Interviewer: How does a small helical binder cover a greasy patch while accommodating the charged and polar groups around it? That is the problem at this largely helical site on a STAS/SEC14 domain-containing protein.

The target sequence is: MLTIIPDLPDHIFGVRASGEVTKDDLQQVLLPGLEKQSEQYKEIYYLLVLETDVQNFTAGAWIQDLIAGIKHLTEWKKIAIVTDQQAVEKFTDIFSYISPGEAKGYKLSELPIAIGWLSHKA

The starting minibinder is: EEEEELVGGLSEEEFEELIEEAEELITDTVDSARRSGASSEEWLDAIAAAQMKIIKKYLRLLQ

The predicted pose of the binder on its target:
């Protein structure tokens, strides 16, 4: 399930992932939210809080995540991934390979730090 | 006259080809990792490798 995180600065789009994360979750919540940020700002500051194991993402969810990445490739400015799971670094390395934006991993206890970082526009 | 609409810099046909390959590769990767009982780290490694292959194809199509 993806839910929108409220009370963030207007330029930040944040979602919380819990339980099973499906293709429909991304199509109904993530993609529309990113499109709105793209239309309003032409730059995307994105917060993902993973309160579930990444194994709970369906194959369809991963495909939709890839689609979102490609559709907005030139618009990603900052991405914060907040999770206690290891190996988030592998995905930030992929991002750094193709984009001049920044991606950082934070632990769940560091959520305020991640929000602070996203609040500073690049 | 139809306006050409690029998806991430690709024609619709190129984008559909890329996603079709991604669907096959990512689905196979997820299914394999679940059947093998992969740890979360092994699962992330496998998905990251699959995504990197798709990203490399994407960059070739952009050329």
């Amino acid at each position: 399930m993806l839910t929108i995180i409220p009370d963030l600065p207007d330029h930040i789009f944040g979602v919380r992932a819990s339980g099973e994360v499906t293709k429909d979750d991304l199509q109904q919540v993530l993609l529309p939210g990113l499109e709105k940020q793209s239309e309003q700002y032409k730059e995307i500051y994105y917060l993902l809080v993973l309160e579930t194991d990444v194994q709970n993402f369906t194959a369809g969810a991963w495909i939709q995540d890839l689609i979102a990445g490609i559709k907005h490739l030139t618009e990603w400015k900052k991405i914060a991934i907040v999770t206690d799971q290891q190996a988030v670094e592998k995905f930030t390395d992929i991002f750094s390979y193709i984009s001049p934006g920044e991606a950082k991993g934070y632990k769940l206890s560091e959520l305020p730090i991640a929000i602070g970082w996203l609040s500073h526009k690049a | 006259e139809e306006e050409e609409e690029l998806v991430g810099g690709l024609s619709e046909e190129e984008f559909e080809e890329l996603i079709e390959e991604a669907e096959e590769l990512i689905t196979d990767t997820v299914d394999s990792a679940r059947r093998s009982g992969a740890s979360s780290e092994e699962w992330l490694d496998a998905i990251a490798a699959a995504q990197m292959k798709i990203i490399k194809k994407y960059l070739r199509l952009l050329q």

Designer: All the structures and binding outcomes here are computed predictions, not measurements. Each swap changes the binder, and each variant is compared with the parent sequence, meaning the best design so far.

Interviewer: Is Ala38→Asn/Trp43→Lys/Leu44→Gln an upgrade or a downgrade?

Designer: Neither; it is predicted to be a sideways move. In the binder's second helix, Lys43 keeps target Gln55 but gives up the tryptophan's contacts with target Val54 and Trp62. Gln44 trades packing against target Phe91 for a hydrogen bond to target Gln85, while loop residue Asn38 makes no lasting contact. New packing elsewhere may offset the losses. The parent sequence stays.

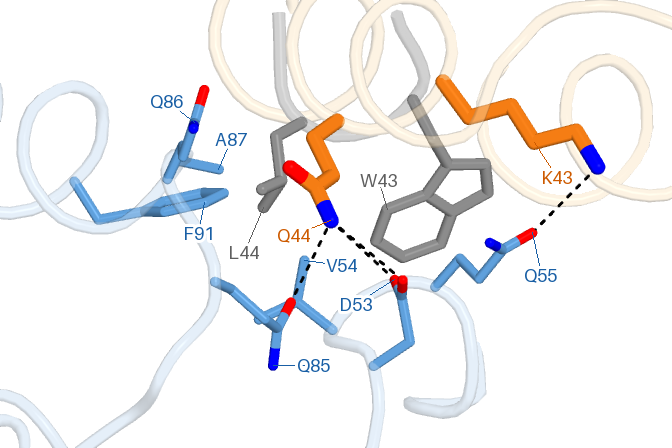
Leu44→Gln and Trp43→Lys near target Val54, Gln55, Gln85 and Phe91, with old side chains gray, new ones orange and target residues blue. These views use one predicted model apiece and draw its polar contacts as dashes; the discussion ignores those that don't recur across predictions.

Interviewer: Is Leu18→Ile/Ala22→Gly/Ile54→Glu a poorer binder than the parent sequence?

Designer: Yes, it is modelled as poorer and is dropped. Binder positions 18 and 22, in the first helix, only graze the target before and after. Glu54 puts a charge against target Leu66, and binder Phe15 and Leu59 lose their hydrophobic contacts. Burying a carboxylate could be costly, as could loosening a helix with glycine, but the effects cannot be separated.

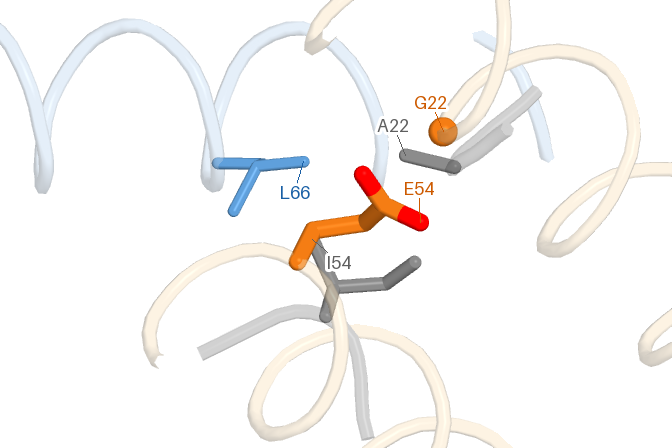
Ile54→Glu and Ala22→Gly, shown with target Leu66.

Interviewer: Is the binder improved by Gln51→His?

Designer: It appears not; predicted binding is unchanged. In the middle of the second helix, the glutamine makes only glancing contacts, whereas histidine rests against target Trp62 and Phe91. The added aromatic packing brings no evident benefit, so Gln51 stays.

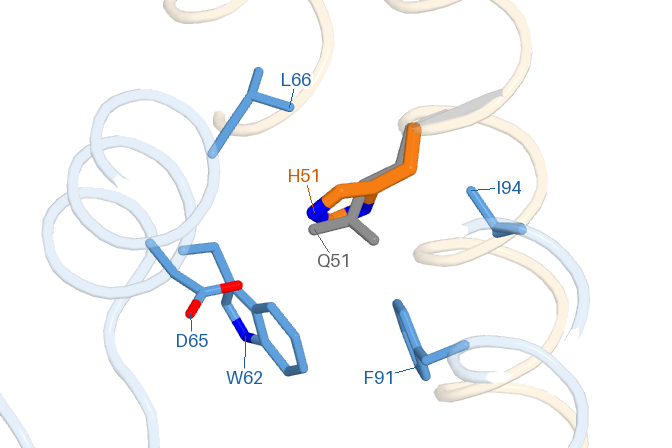
Gln51→His among target Trp62, Asp65, Leu66, Phe91 and Ile94.

Interviewer: Does Ala38→Thr leave affinity intact?

Designer: Yes, computed affinity is intact. Either loop residue merely brushes target Gln55, which probably leaves little to gain or lose. Alanine remains.

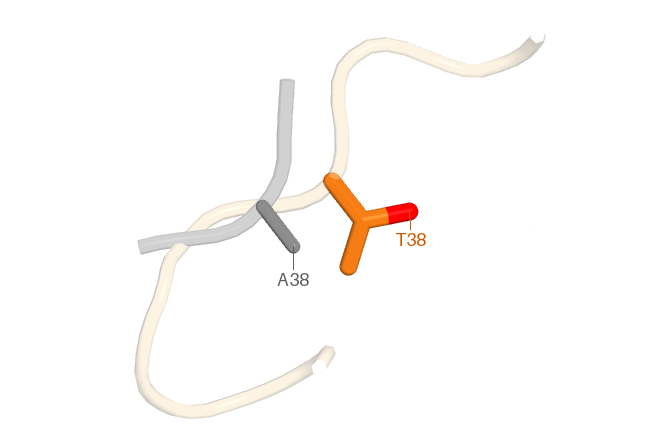
Ala38→Thr, with no target residue close enough to draw.

Interviewer: Does Ile19→Met/Glu23→Trp/Ile55→Trp compromise recognition of the target?

Designer: No, recognition is predicted to be unaffected. On the first helix, Met19 still meets target Ile67, and Trp23 covers target Ala59 as well as Ile63. On the second, Trp55 leaves target Tyr97 and spreads across target Leu66, Gly69, Ile70, Leu73 and Ile94 while retaining Ile98. Binder Val30 loses target Ala59. Broader coverage yields no net advantage, and the swaps are not kept.

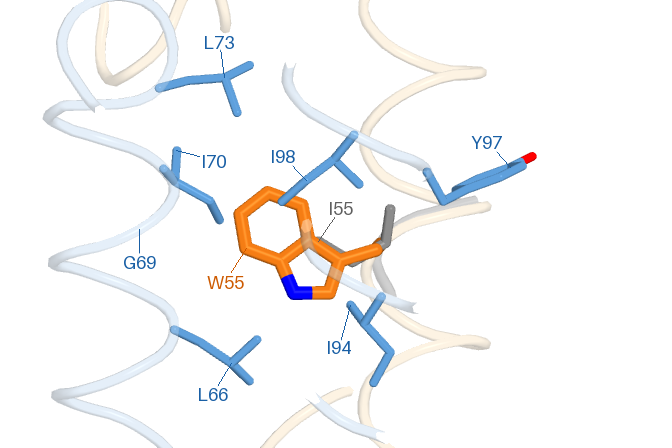
Ile55→Trp with target Leu66, Ile70, Leu73, Ile94, Tyr97 and Ile98.

Interviewer: Is Leu44→Asp a step up or down?

Designer: Neither, in the prediction. Leucine lies against target Val54, Ala87 and Phe91; aspartate lies against target Ala87 and Lys90. Binder Ser40 also loses its hydrogen bond to target Asp53. The nearby lysine may make the acid tolerable, but Leu44 stays.

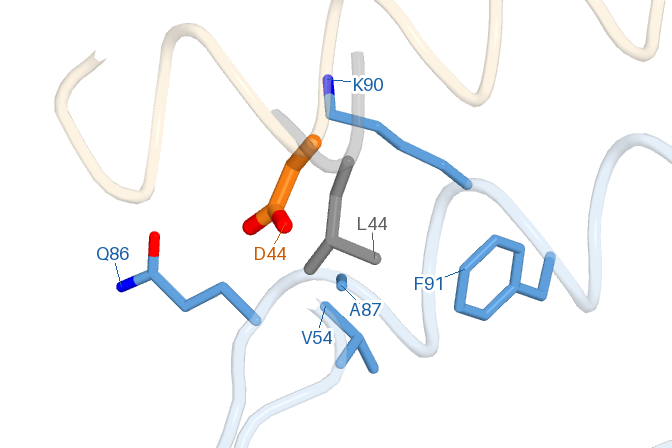
Leu44→Asp near target Val54, Ala87, Lys90 and Phe91.

Interviewer: Does Phe15→Tyr/Ser32→Asp/Ala48→His bind less well than the parent sequence?

Designer: Yes, it is expected to, and it is set aside. In the first helix, Tyr15 has a lighter hold on target Ile67 than phenylalanine has, and position 32 stays off the interface. In the second, His48 presses on target Lys90 and Ile94, which alanine hardly reaches. These contacts do not single out a culprit.

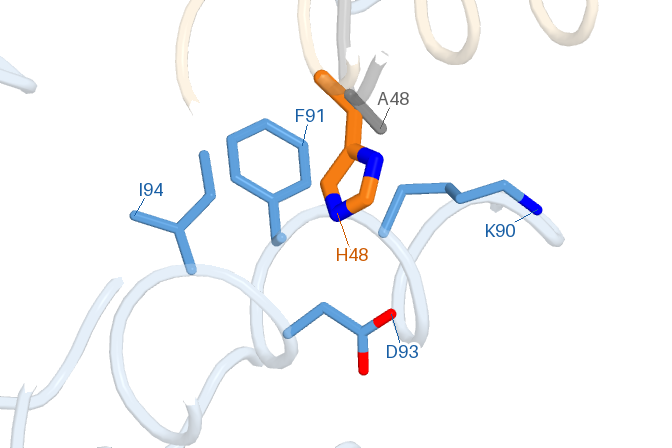
Ala48→His beside target Lys90, Phe91, Asp93 and Ile94.

Interviewer: Is the binder improved by Phe15→Tyr/Asp45→Arg/Ala48→Arg?

Designer: It appears so; predicted binding improves, and all three swaps enter the parent sequence. Arg48 reaches beyond alanine to form a salt bridge with target Asp65 and lie along target Phe91 and Ile94. Binder Gln51 now hydrogen-bonds to target Asp65 and the backbone of target Trp62. Meanwhile Arg45 abandons the aspartate's salt bridge to target Lys90, and Tyr15 again only skims target Ile67. The new polar network is a plausible cause, but no swap can take sole credit.

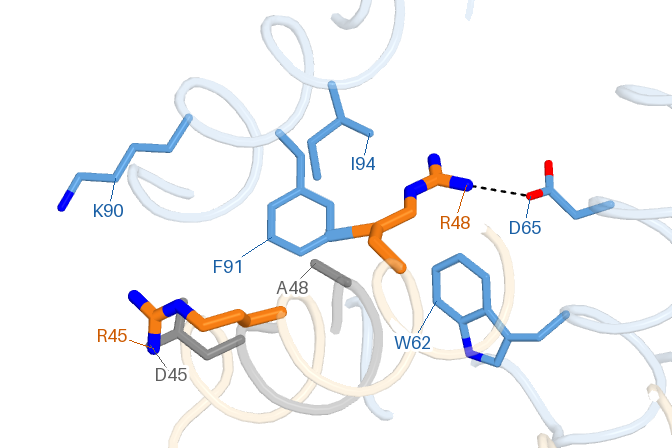
Ala48→Arg and Asp45→Arg with target Trp62, Asp65, Lys90, Phe91 and Ile94.

Interviewer: Does Arg48→Glu preserve affinity?

Designer: Yes, modelled affinity holds. The salt bridge to target Asp65 disappears, and glutamate scarcely meets target Phe91 and Ile94. Since reversing the charge is tolerated, that bridge alone is unlikely to explain the preceding gain. Arg48 is retained.

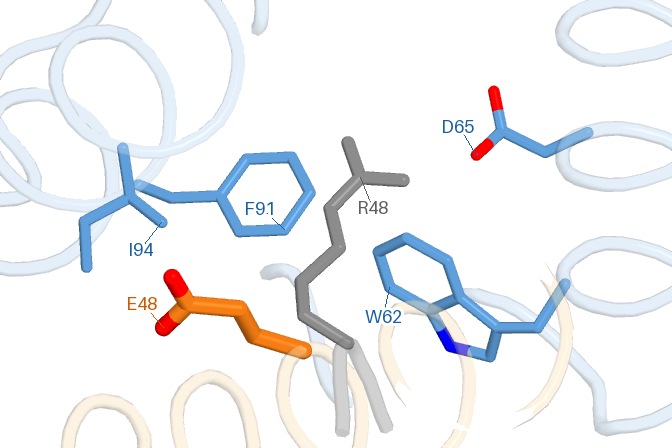
Arg48→Glu near target Trp62, Asp65, Phe91 and Ile94.

Interviewer: Does Glu41→Asn compromise recognition?

Designer: No, computed recognition is unaffected. Near the start of the second helix, Glu41 touches target Ala87 and pairs with target Lys90; asparagine keeps only a faint contact with that alanine. This salt bridge also seems dispensable, perhaps because water competes for both charges. The parent sequence stands.

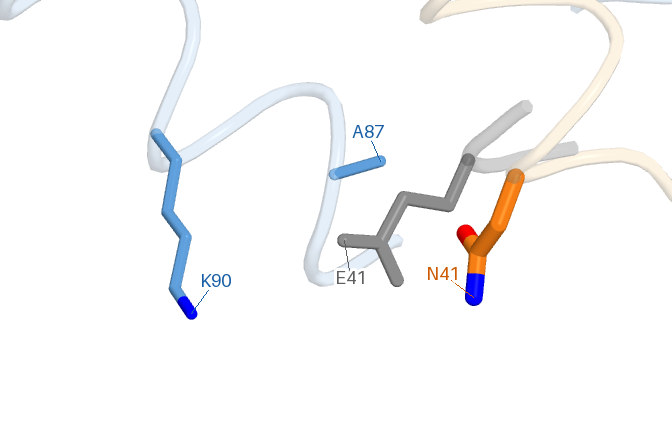
Glu41→Asn beside target Ala87 and Lys90.

Interviewer: Is Arg34→Gln an upgrade or a downgrade?

Designer: Neither; the prediction is about level. Arginine reaches from the first helix to hydrogen-bond with the backbone of target Gln55, while glutamine finds no stable partner. That bond apparently adds little, though Arg34 stays.

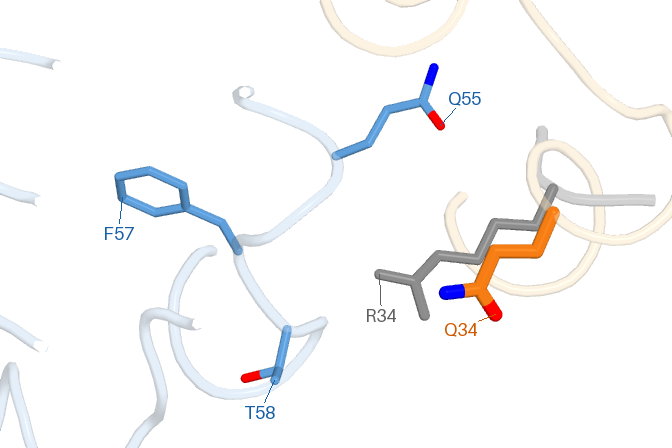
Arg34→Gln with target Gln55, Phe57 and Thr58.

Interviewer: Is Glu41→Leu/Arg48→Ser/Gln51→Met a poorer binder than the parent sequence?

Designer: Yes, it is predicted to be poorer and is discarded. Leu41 and Ser48 lose the salt bridges to target Lys90 and Asp65, respectively. Met51 sits against target Trp62 and Leu66 but lacks glutamine's hydrogen bonds. Each bridge is expendable alone, which casts suspicion on Met51, although the combined losses could also be responsible.

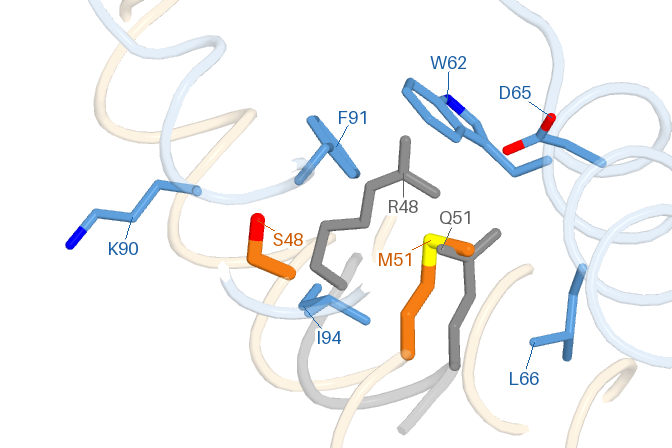
Gln51→Met and Arg48→Ser among target Trp62, Asp65, Leu66, Lys90, Phe91 and Ile94.

Interviewer: Is the binder improved by Leu18→Asn/Arg48→Trp/Tyr58→Leu?

Designer: It appears not; modelled binding is far worse, and none is kept. Trp48 leaves target Asp65 for target Ala87, Val88 and Phe91, while binder Leu44 loses that phenylalanine. Near the end of the second helix, Leu58 keeps target Ile70 but loses target Leu73. Asn18 gives up a slight contact with target Ile70 and might also disturb packing between the binder's helices. Any of these could contribute.

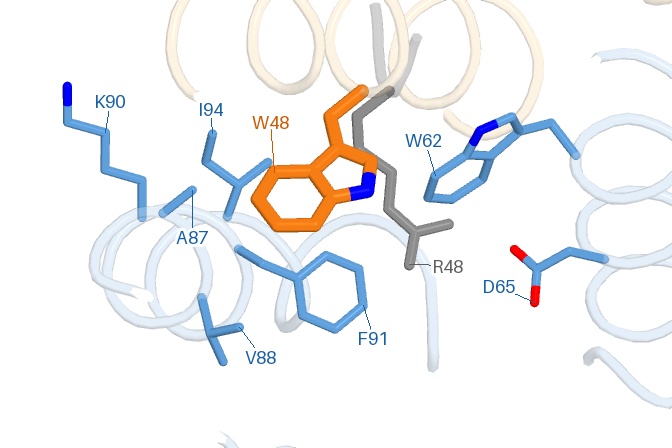
Arg48→Trp with target Asp65, Ala87, Val88 and Phe91.

Interviewer: Does Trp43→Glu leave affinity intact?

Designer: Predicted affinity actually increases, so Glu43 joins the parent sequence. Tryptophan's packing against target Val54, Gln55 and Trp62 gives way to a hydrogen bond with that glutamine, and binder Ser40 now nestles against it too. This spot may suit a hydrogen-bond acceptor better than a bulky ring. Polarity alone may not suffice, since lysine here brings no gain, albeit alongside other swaps.

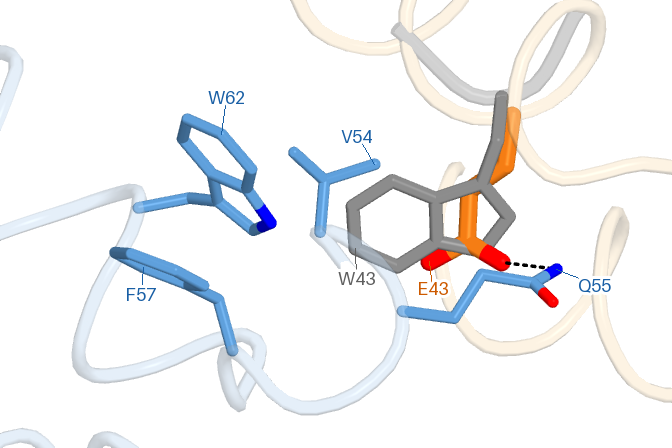
Trp43→Glu near target Val54, Gln55, Phe57 and Trp62.

Interviewer: Does Gly8→Ala compromise recognition?

Designer: No, recognition is predicted to improve, and Ala8 is carried forward. Neither residue in this N-terminal loop has a persistent target contact, so the interface does not explain the result. Alanine might restrict the loop's flexibility, but that is conjecture.

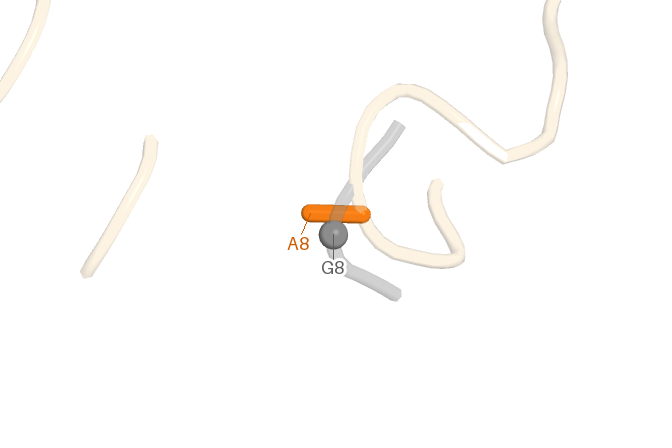
Gly8→Ala, with no target residue near enough to be shown.

Interviewer: Is Ile47→Val a step up or down?

Designer: A sideways step, as computed. The shorter side chain on the second helix still reaches target Trp62, and binder Ile26 picks up target Ala59. Either branched hydrophobic residue seems adequate, and isoleucine stays.

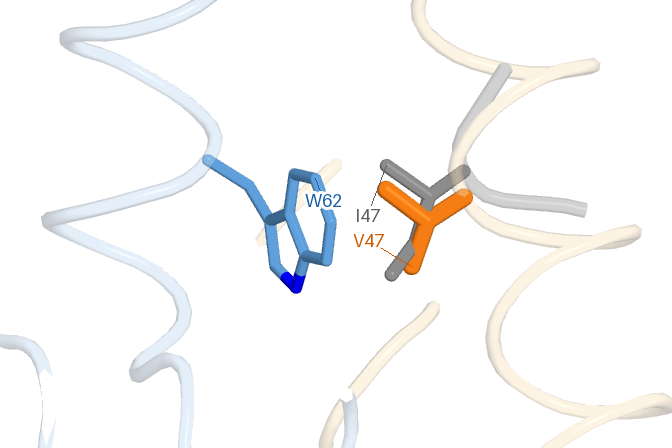
Ile47→Val beside target Trp62.

Interviewer: Is Gln51→Lys a poorer binder than the parent sequence?

Designer: Yes, its expected binding is weaker, so Gln51 remains. Lysine contacts target Trp62 and Leu66 and forms a salt bridge with target Asp65, but loses the hydrogen bond to the target backbone. Binder Arg48 switches from target Asp65 to Asp93. Ion pairing may not repay the cost of placing a charge among hydrophobic residues, which would fit the earlier tolerance of largely neutral histidine.

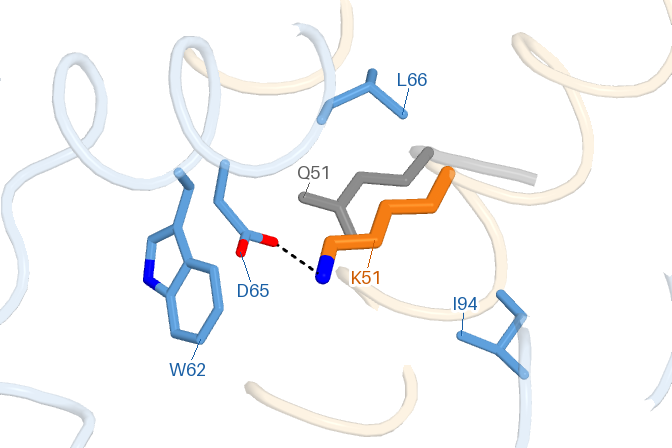
Gln51→Lys among target Trp62, Asp65, Leu66 and Ile94.

Interviewer: Which design comes out best overall?

Designer: The one carrying Gly8→Ala/Phe15→Tyr/Trp43→Glu/Asp45→Arg/Ala48→Arg. It is predicted to bind far better than the starting design, with a confidently modelled interface.

Its sequence is: EEEEELVAGLSEEEYEELIEEAEELITDTVDSARRSGASSEEELRAIRAAQMKIIKKYLRLLQ

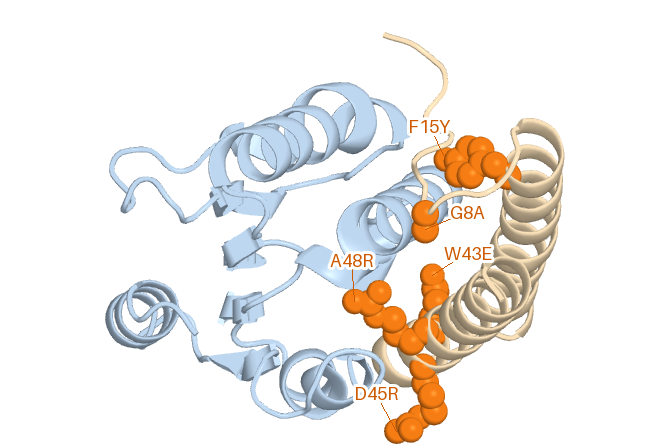
The whole final complex, with the target pale blue, the binder pale orange and side chains that differ from the start as orange spheres.

Interviewer: What does this target want from a binder?

Designer: The predictions favor a hydrophobic face with well-placed polar partners. Binder Ile19, Ile26, Val30, Ile47 and Ile54 cover target Ala59, Trp62, Ile63, Leu66 and Ile67. Binder Leu44 meets target Trp62, Val88 and Phe91, binder Met52 and Ile55 meet target Tyr97, and binder Tyr58 spans target Ile70 and Leu73. Most of these positions are never varied alone, so their individual weights are uncertain.

The clearest polar preferences on the binder are glutamate over tryptophan at 43, facing target Gln55, and neutral glutamine over lysine at 51, facing target Asp65 and the Trp62 backbone. Binder position 48 accepts arginine or glutamate, positions 34, 41 and 44 tolerate the polar replacements tried, and alanine is favored over glycine at 8 despite lying off the interface.

The predictions argue against a positive charge at binder position 51. Less certainly, because the swaps come in groups, they discourage an acid at 54, glycine in the first helix, and the combination of a polar 18, tryptophan at 48 and a smaller 58. Extra bulk or another salt bridge does not by itself promise better predicted binding.